# Tuning a helical minibinder against human BMP3

A leucine projects from a strand of human bone morphogenetic protein 3 (BMP3), giving a binder a hydrophobic knob to grip. The starting design is a 63-residue minibinder whose three helices cover this knob, the neighbouring strands and a nearby loop.

Target sequence: QWIEPRNCARRYLKVDFADIGWSEWIISPKSFDAYYCSGACQFPMPKSLKPSNHATIQSIVRAVGVVPGIPEPCCVPEKMSSLSILFFDENKNVVLKVYPNMTVESCACR

Starting binder: SKEAREFYEHLMGQSLSLARRIYRQLKRLRRKFKREGKKRLYRIIVGYVRTARRAYRRLKAQQ

Here is the predicted structure of the unmutated complex.
């Protein structure tokens, strides 16, 4: 029995630094909420999928079928945020850095 | 905040000497960021310094 594909949305993902083997160097945080985008950008695309004008046209062209092999638009991060990380460097000095694009805040069809 | 609680608990699991070293280095970073005008990093490090001070004082009292 077939199942309808899920619509493009932000999905929960917690990254625990111990699980990826980085816990020896990371002082804080121990984990963070990274999230990820997944799901279908199906024709017709509702506005809730935040399609670009380009993605809307691509979706229409695919649905009409005039050009073969046109894929659906992609479910990708739209807004992302940074994460500050406190860690030990190779000389065991404490370092604080802010890393951009660590957390997904929203997704869109593009 | 959740992050402050987690950092506090992490330090409470360390030796007094390591917690003291982290606290001292955090204070050095706070001075550095203030001197360099790095306002975002300064605000962040101030929170770390406050939390590390609490953990260090608690560990010291437990010895």
């Amino acid at each position: 029995q077939w199942i309808e594909p899920r619509n493009c949305a932000r999905r929960y993902l917690k990254v625990d630094f111990a699980d990826i083997g980085w816990s020896e160097w990371i002082i804080s945080p121990k984990s963070f909420d990274a999230y990820y985008c997944s799901g279908a950008c199906q024709f017709p695309m509702p506005k809730s999928l935040k399609p670009s004008n380009h993605a809307t046209i691509q979706s229409i062209v695919r649905a009409v079928g005039v050009v073969p092999g046109i894929p659906e638009p992609c479910c990708v991060p739209e807004k992302m945020s940074s994460l500050s990380i406190l860690f030990f460097d190779e000389n065991k000095n404490v370092v604080l850095k802010v890393y951009p694009n660590m957390t997904v805040e929203s997704c869109a069809c593009r | 905040s959740k992050e402050a609680r987690e950092f506090y608990e992490h330090l409470m699991g360390q030796s007094l000497s390591l917690a003291r070293r982290i606290y001292r280095q955090l204070k050095r970073l706070r001075r550095k960021f203030k001197r360099e005008g790095k306002k975002r990093l300064y605000r962040i490090i101030v929170g770390y310094v406050r939390t590390a001070r609490r953990a260090y004082r608690r560990l010291k009292a437990q010895q």

All structures and outcomes here are model predictions, and none comes from an experiment.

That leucine is target Leu96, surrounded at the start by binder Phe33, Leu41, Ile44 and Ile45. Helix 1 faces the target loop from Ile27 to Lys30, helix 2 follows the target strand around Val94, and helix 3 reaches target Ser82 and Ser84. Below, residues belong to the binder unless marked as the target's. Each round makes replacements in the template, meaning the best design so far.

## Helices 2 and 3 along the strands

Round 1 tries L29M/R40Y/I45L, and computed binding falls sharply. In the template, Leu29 rests on target Val94, Arg40 hydrogen-bonds to target Ser82, and Ile45 meets target Leu96. The variant cannot be placed reliably on the target, so its contacts are unknown and no single replacement can be blamed.

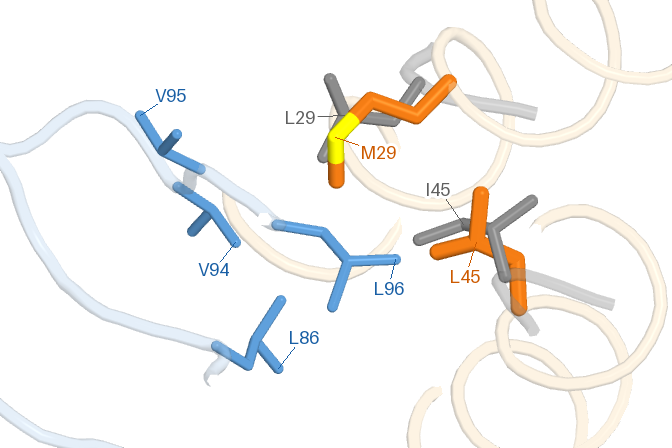
L29M and I45L near target Leu86, Val94 and Leu96, with old side chains in gray, new ones in orange and target residues in blue. Each close-up shows one of several predicted models, with close polar atoms joined by dashes; a bond that most other predictions lack is treated as absent in the text.

Round 2, Q25H, gives a poorer predicted binder. Gln25 lies against target Val94 and hydrogen-bonds to its backbone. His25 touches target Asn93 and Val94 without that bond, while Phe33 and Leu41 lose contact with target Leu96. A flexible amide probably reaches the strand's backbone more easily than a rigid ring does.

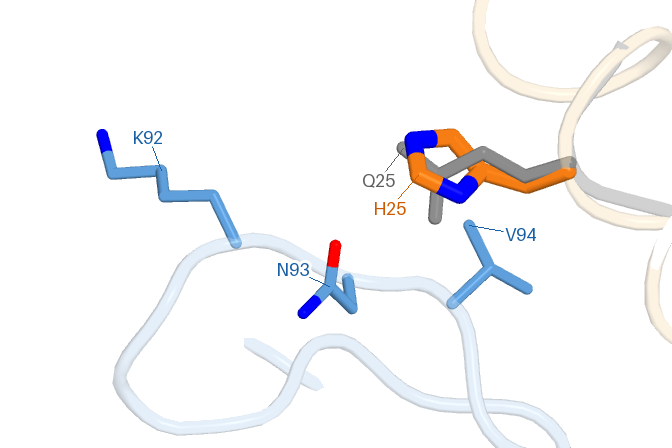
Q25H beside target Lys92, Asn93 and Val94.

With I22M/Q25H/L29Y in round 3, the design is predicted to bind far more weakly. The old residues cover target Phe88 and Val94, and the new ones yield no trustworthy binding arrangement. Q25H is already unfavorable alone, but the shares of the other replacements cannot be separated.

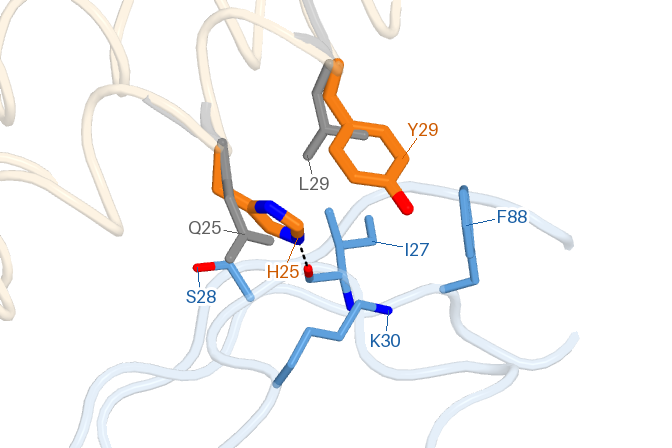
Q25H and L29Y, with the old binder overlaid on the new pose, near target Ile27, Ser28, Lys30 and Phe88.

## Helix 3 opposite target Ser84

Round 4 introduces I44E, and computed binding goes up. Ile44 sits against target Ser84 and Leu96, whereas Glu44 hydrogen-bonds to that serine. Arg40 and Leu41 also gain contact with target Val98, and Tyr48 with target Leu96. A serine at the edge of a hydrophobic patch plausibly suits a polar partner. I44E joins the template.

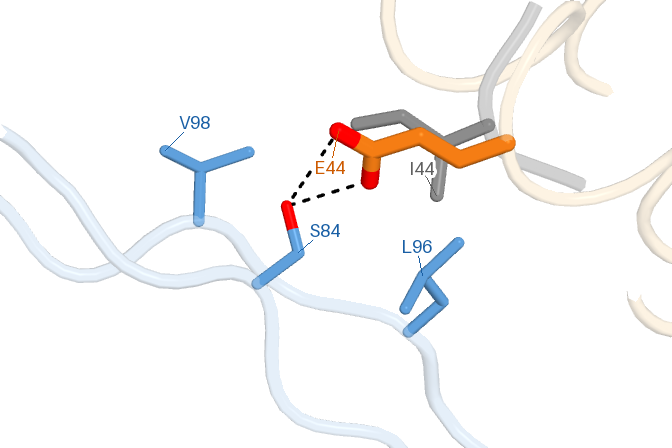
I44E with target Ser84, Leu96 and Val98.

E44M, in round 5, makes a much poorer predicted binder. Met44 leans on target Ser84 and Val98, but the hydrogen bond is gone, along with the neighbouring contacts gained in round 4. Hydrophobic length apparently cannot make up for them.

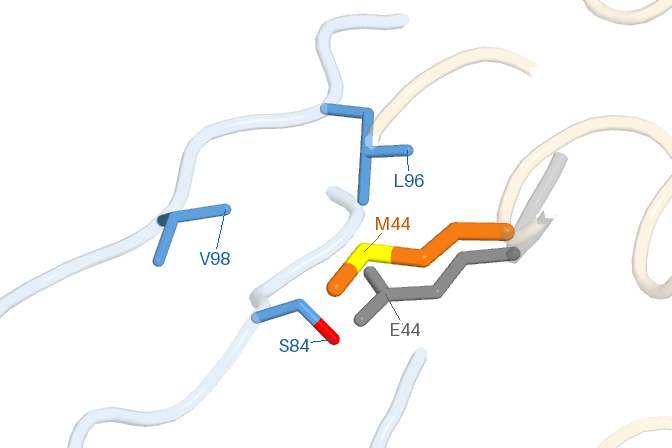
E44M with target Ser84, Leu96 and Val98.

Round 6 tests E44H, and computed binding drops steeply. His44 settles on target Leu96 without bonding to the serine. Arg40 leaves target Val98 and Tyr48 leaves target Leu96, and new contacts from Glu6 and Ile22 do not compensate. Polarity alone seems insufficient, so shape probably matters too.

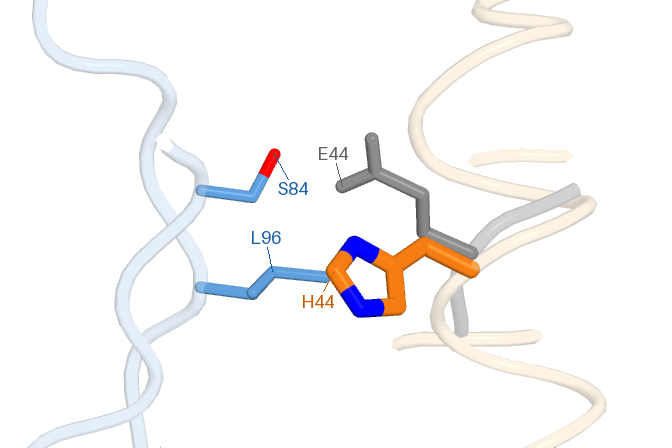
E44H next to target Ser84 and Leu96.

## Helix 1 and the target loop

In round 7, K2E/H10F/R40K leaves computed binding about level, and the template stays. Glu2 removes a like-charge pairing with target Lys14 but finds no lasting partner. Phe10 covers target Ile27 and Lys30, where His10 only grazes the isoleucine. Lys40 still touches target Val98 but lacks arginine's bond to target Ser82. Gains and losses may be cancelling.

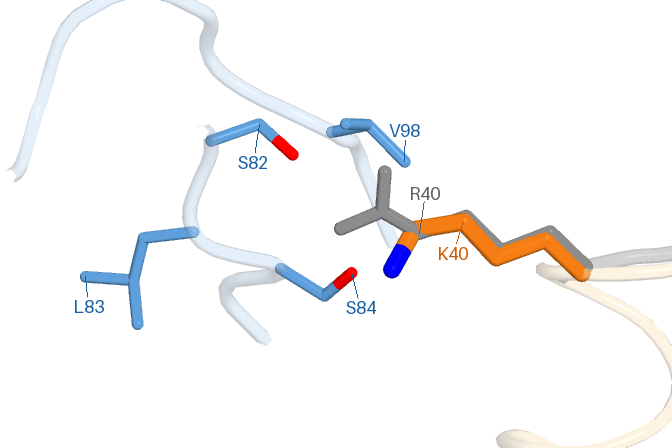
R40K near target Ser82, Ser84 and Val98.

Round 8 brings E3Q, which is predicted to bind slightly more tightly. Both side chains merely brush target Ser28 and Pro29. Elsewhere, Arg40 gains a hydrogen bond to target Ser84 and Tyr48 loses contact with target Leu96. The local contacts do not explain the small gain. The template now carries E3Q/I44E.

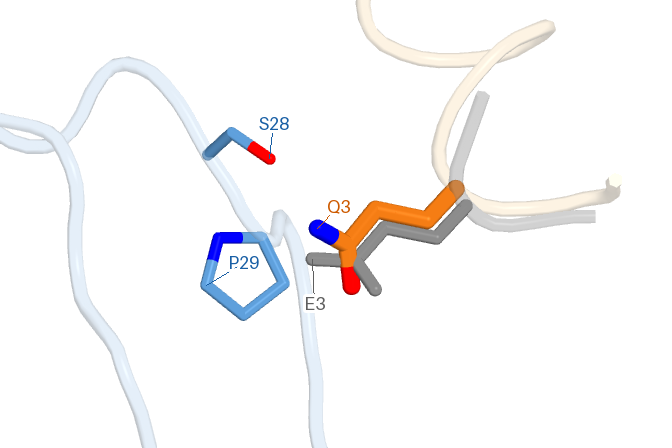
E3Q beside target Ser28 and Pro29.

## Across the binding face

K2Y/R40S/Y48L, in round 9, sends computed binding far down. Ser40 keeps none of arginine's hold on target Ser82, Ser84 and Val98. Leu48 touches target Leu96, giving up tyrosine's hydrogen bond to target Ser28 and its contact with target Leu86. Tyr2 hardly reaches target Ser31. Helix 1 gains loop contacts, so the shortened helix 3 side chains are the likelier cause, though neither is tested alone.

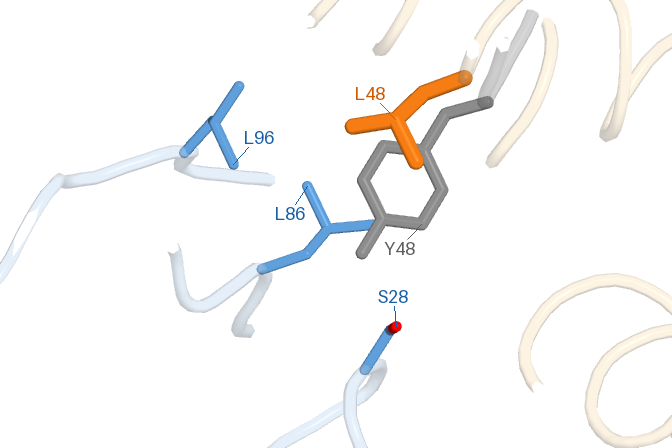
Y48L among target Ser28, Leu86 and Leu96.

Round 10 combines E6Q/R21L/L29V and yields a far poorer predicted binder. Gln6 loses a faint contact with target Lys30, and Leu21 cannot reproduce arginine's bond to the backbone of target Lys92. Val29 only skims target Val94, where leucine covers target Val94 and Val95. Arg40 also loses its partners. A looser hold on the strand is a reasonable guess, but the replacements are confounded.

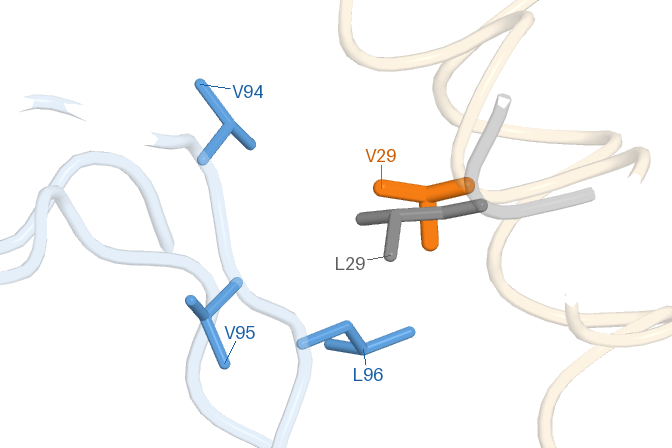
L29V facing target Val94, Val95 and Leu96.

For Q3V/L29N/E44T in round 11, predicted binding is essentially unchanged, and the template is kept. Val3 stays at the fringe of the loop. Asn29 trades leucine's hydrophobic contacts for a hydrogen bond to the backbone of target Val94. Thr44 makes the opposite trade, dropping the bond to target Ser84 and resting on target Leu96. Both positions appear to allow more than one way of engaging the target.

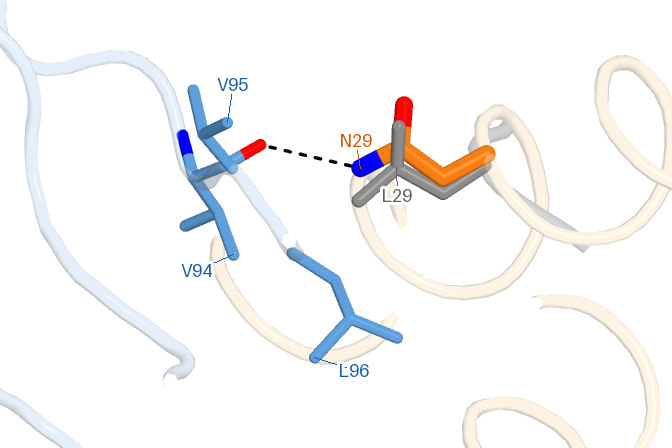
L29N facing target Val94, Val95 and Leu96.

## Helix 3 over target Leu96 and Val98

Round 12 makes the replacement E44Q, and computed binding goes down. Gln44 still hydrogen-bonds to target Ser84, and Gln3 gains loop contacts, but Arg40 loses target Ser84 and Val98. Glutamate's charge may help position Arg40, one helical turn away. That can only be part of the story, since Arg40 still reaches target Val98 alongside neutral Thr44.

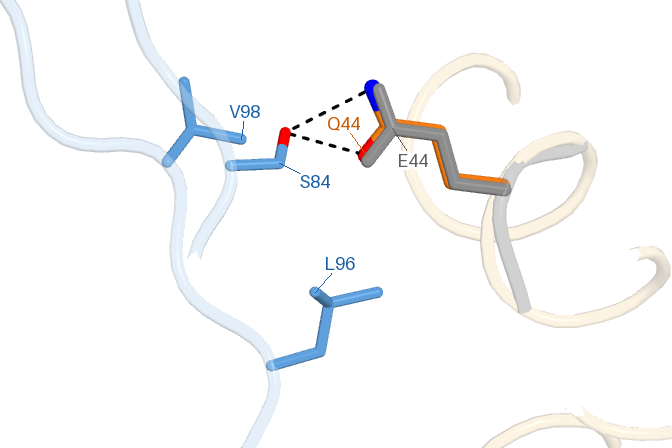
E44Q with target Ser84, Leu96 and Val98.

Round 13 applies E44M to the template that now contains Gln3, and the result is predicted to bind more weakly. Met44 again touches target Ser84 and Val98 without a hydrogen bond, while Arg40 and Leu41 lose that valine, perhaps displaced by methionine. New bonds from Glu6 and Gln25 to the target backbone do not recover the loss.

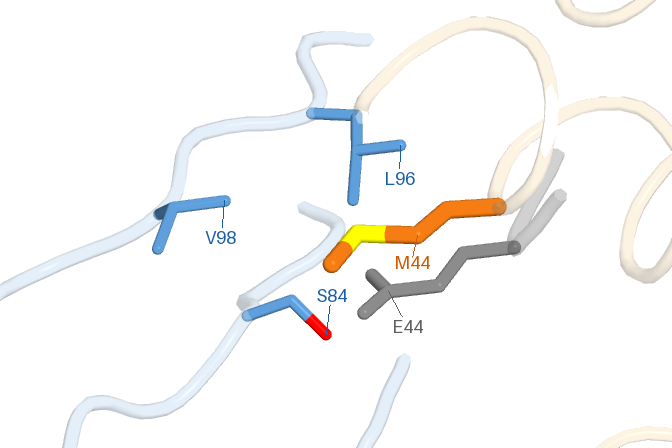
E44M alongside target Ser84, Leu96 and Val98.

With L41W in round 14, computed binding plunges. Leu41 fits against target Leu96 and Val98, whereas the tryptophan variant has no dependable docked position. The indole is probably too bulky for this spot.

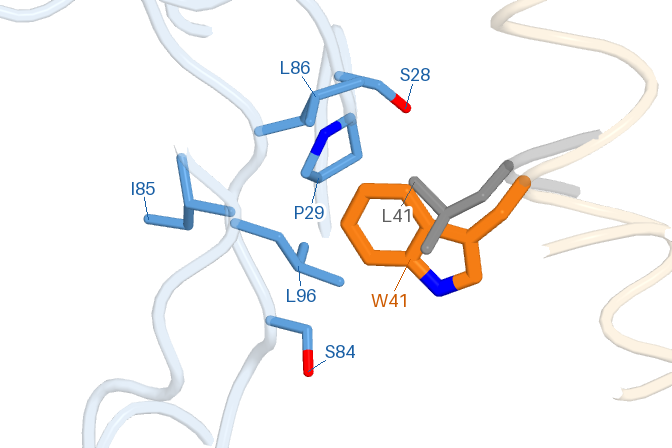
L41W, with the old binder overlaid on the new pose, near target Ser28, Ser84, Leu86 and Leu96.

## Between the loop and target Phe88

Round 15 tries Q3V/H10W/E44T, giving a slightly better predicted binder that becomes the template. His10 scarcely meets target Ile27, while Trp10 spans target Ile27, Lys30 and Phe88. Val3 remains peripheral, and Thr44 again exchanges target Ser84 for Leu96. Arg40 loses its bond to that serine, and Arg21 no longer lies against target Lys92, though its backbone bond persists. The broad indole plausibly helps by bridging loop and strand, but no variant isolates it: round 11 shares Q3V/E44T yet also carries L29N.

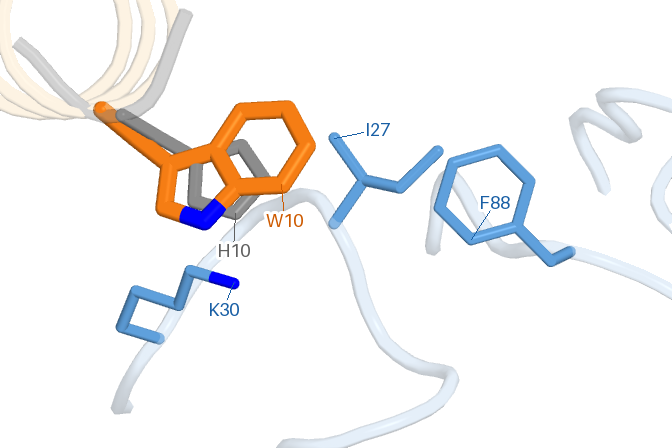
H10W with target Ile27, Lys30 and Phe88.

## The interface as a whole

The best design overall comes from round 15. It differs from the start by E3V/H10W/I44T and is a far better predicted binder, with a confidently modelled interface.

Final binder: SKVAREFYEWLMGQSLSLARRIYRQLKRLRRKFKREGKKRLYRTIVGYVRTARRAYRRLKAQQ

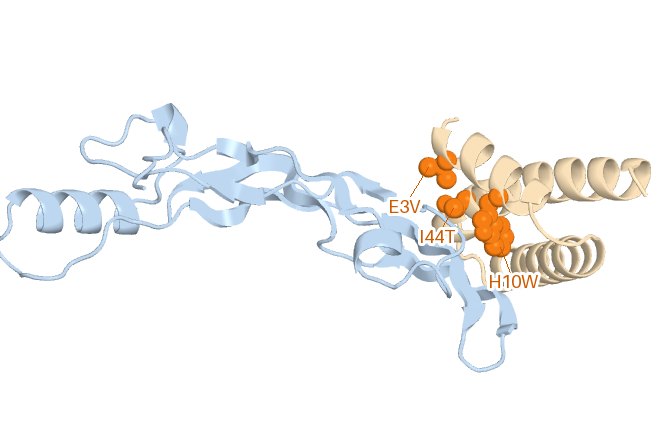
The final complex, with the target in pale blue, the binder in pale orange and side chains that differ from the start as orange spheres.

The predictions favor a closely fitted hydrophobic centre. Phe7, Ile22, Leu26 and Leu29 cover target Ile27, Leu86, Phe88 and Val94, while Phe33, Leu41 and Ile45 gather around target Leu96. Most of these are supported by their modelled contacts and have no individual test.

Around that centre, the predictions favor polar side chains with enough reach to hydrogen-bond: Arg21 and Gln25 to the backbone of target Lys92 and Val94, Arg40 to target Ser82, and Tyr48 to target Ser28. Glutamate does best among single replacements at position 44, and threonine works in combination. Position 10 accommodates a large aromatic, while position 3 is fairly permissive.

The predictions argue against histidine at 25, tryptophan at 41, and isoleucine, methionine, histidine or glutamine in place of Glu44. They also disfavor combinations that strip the hydrogen-bonding groups from Arg21, or from Arg40 and Tyr48 together.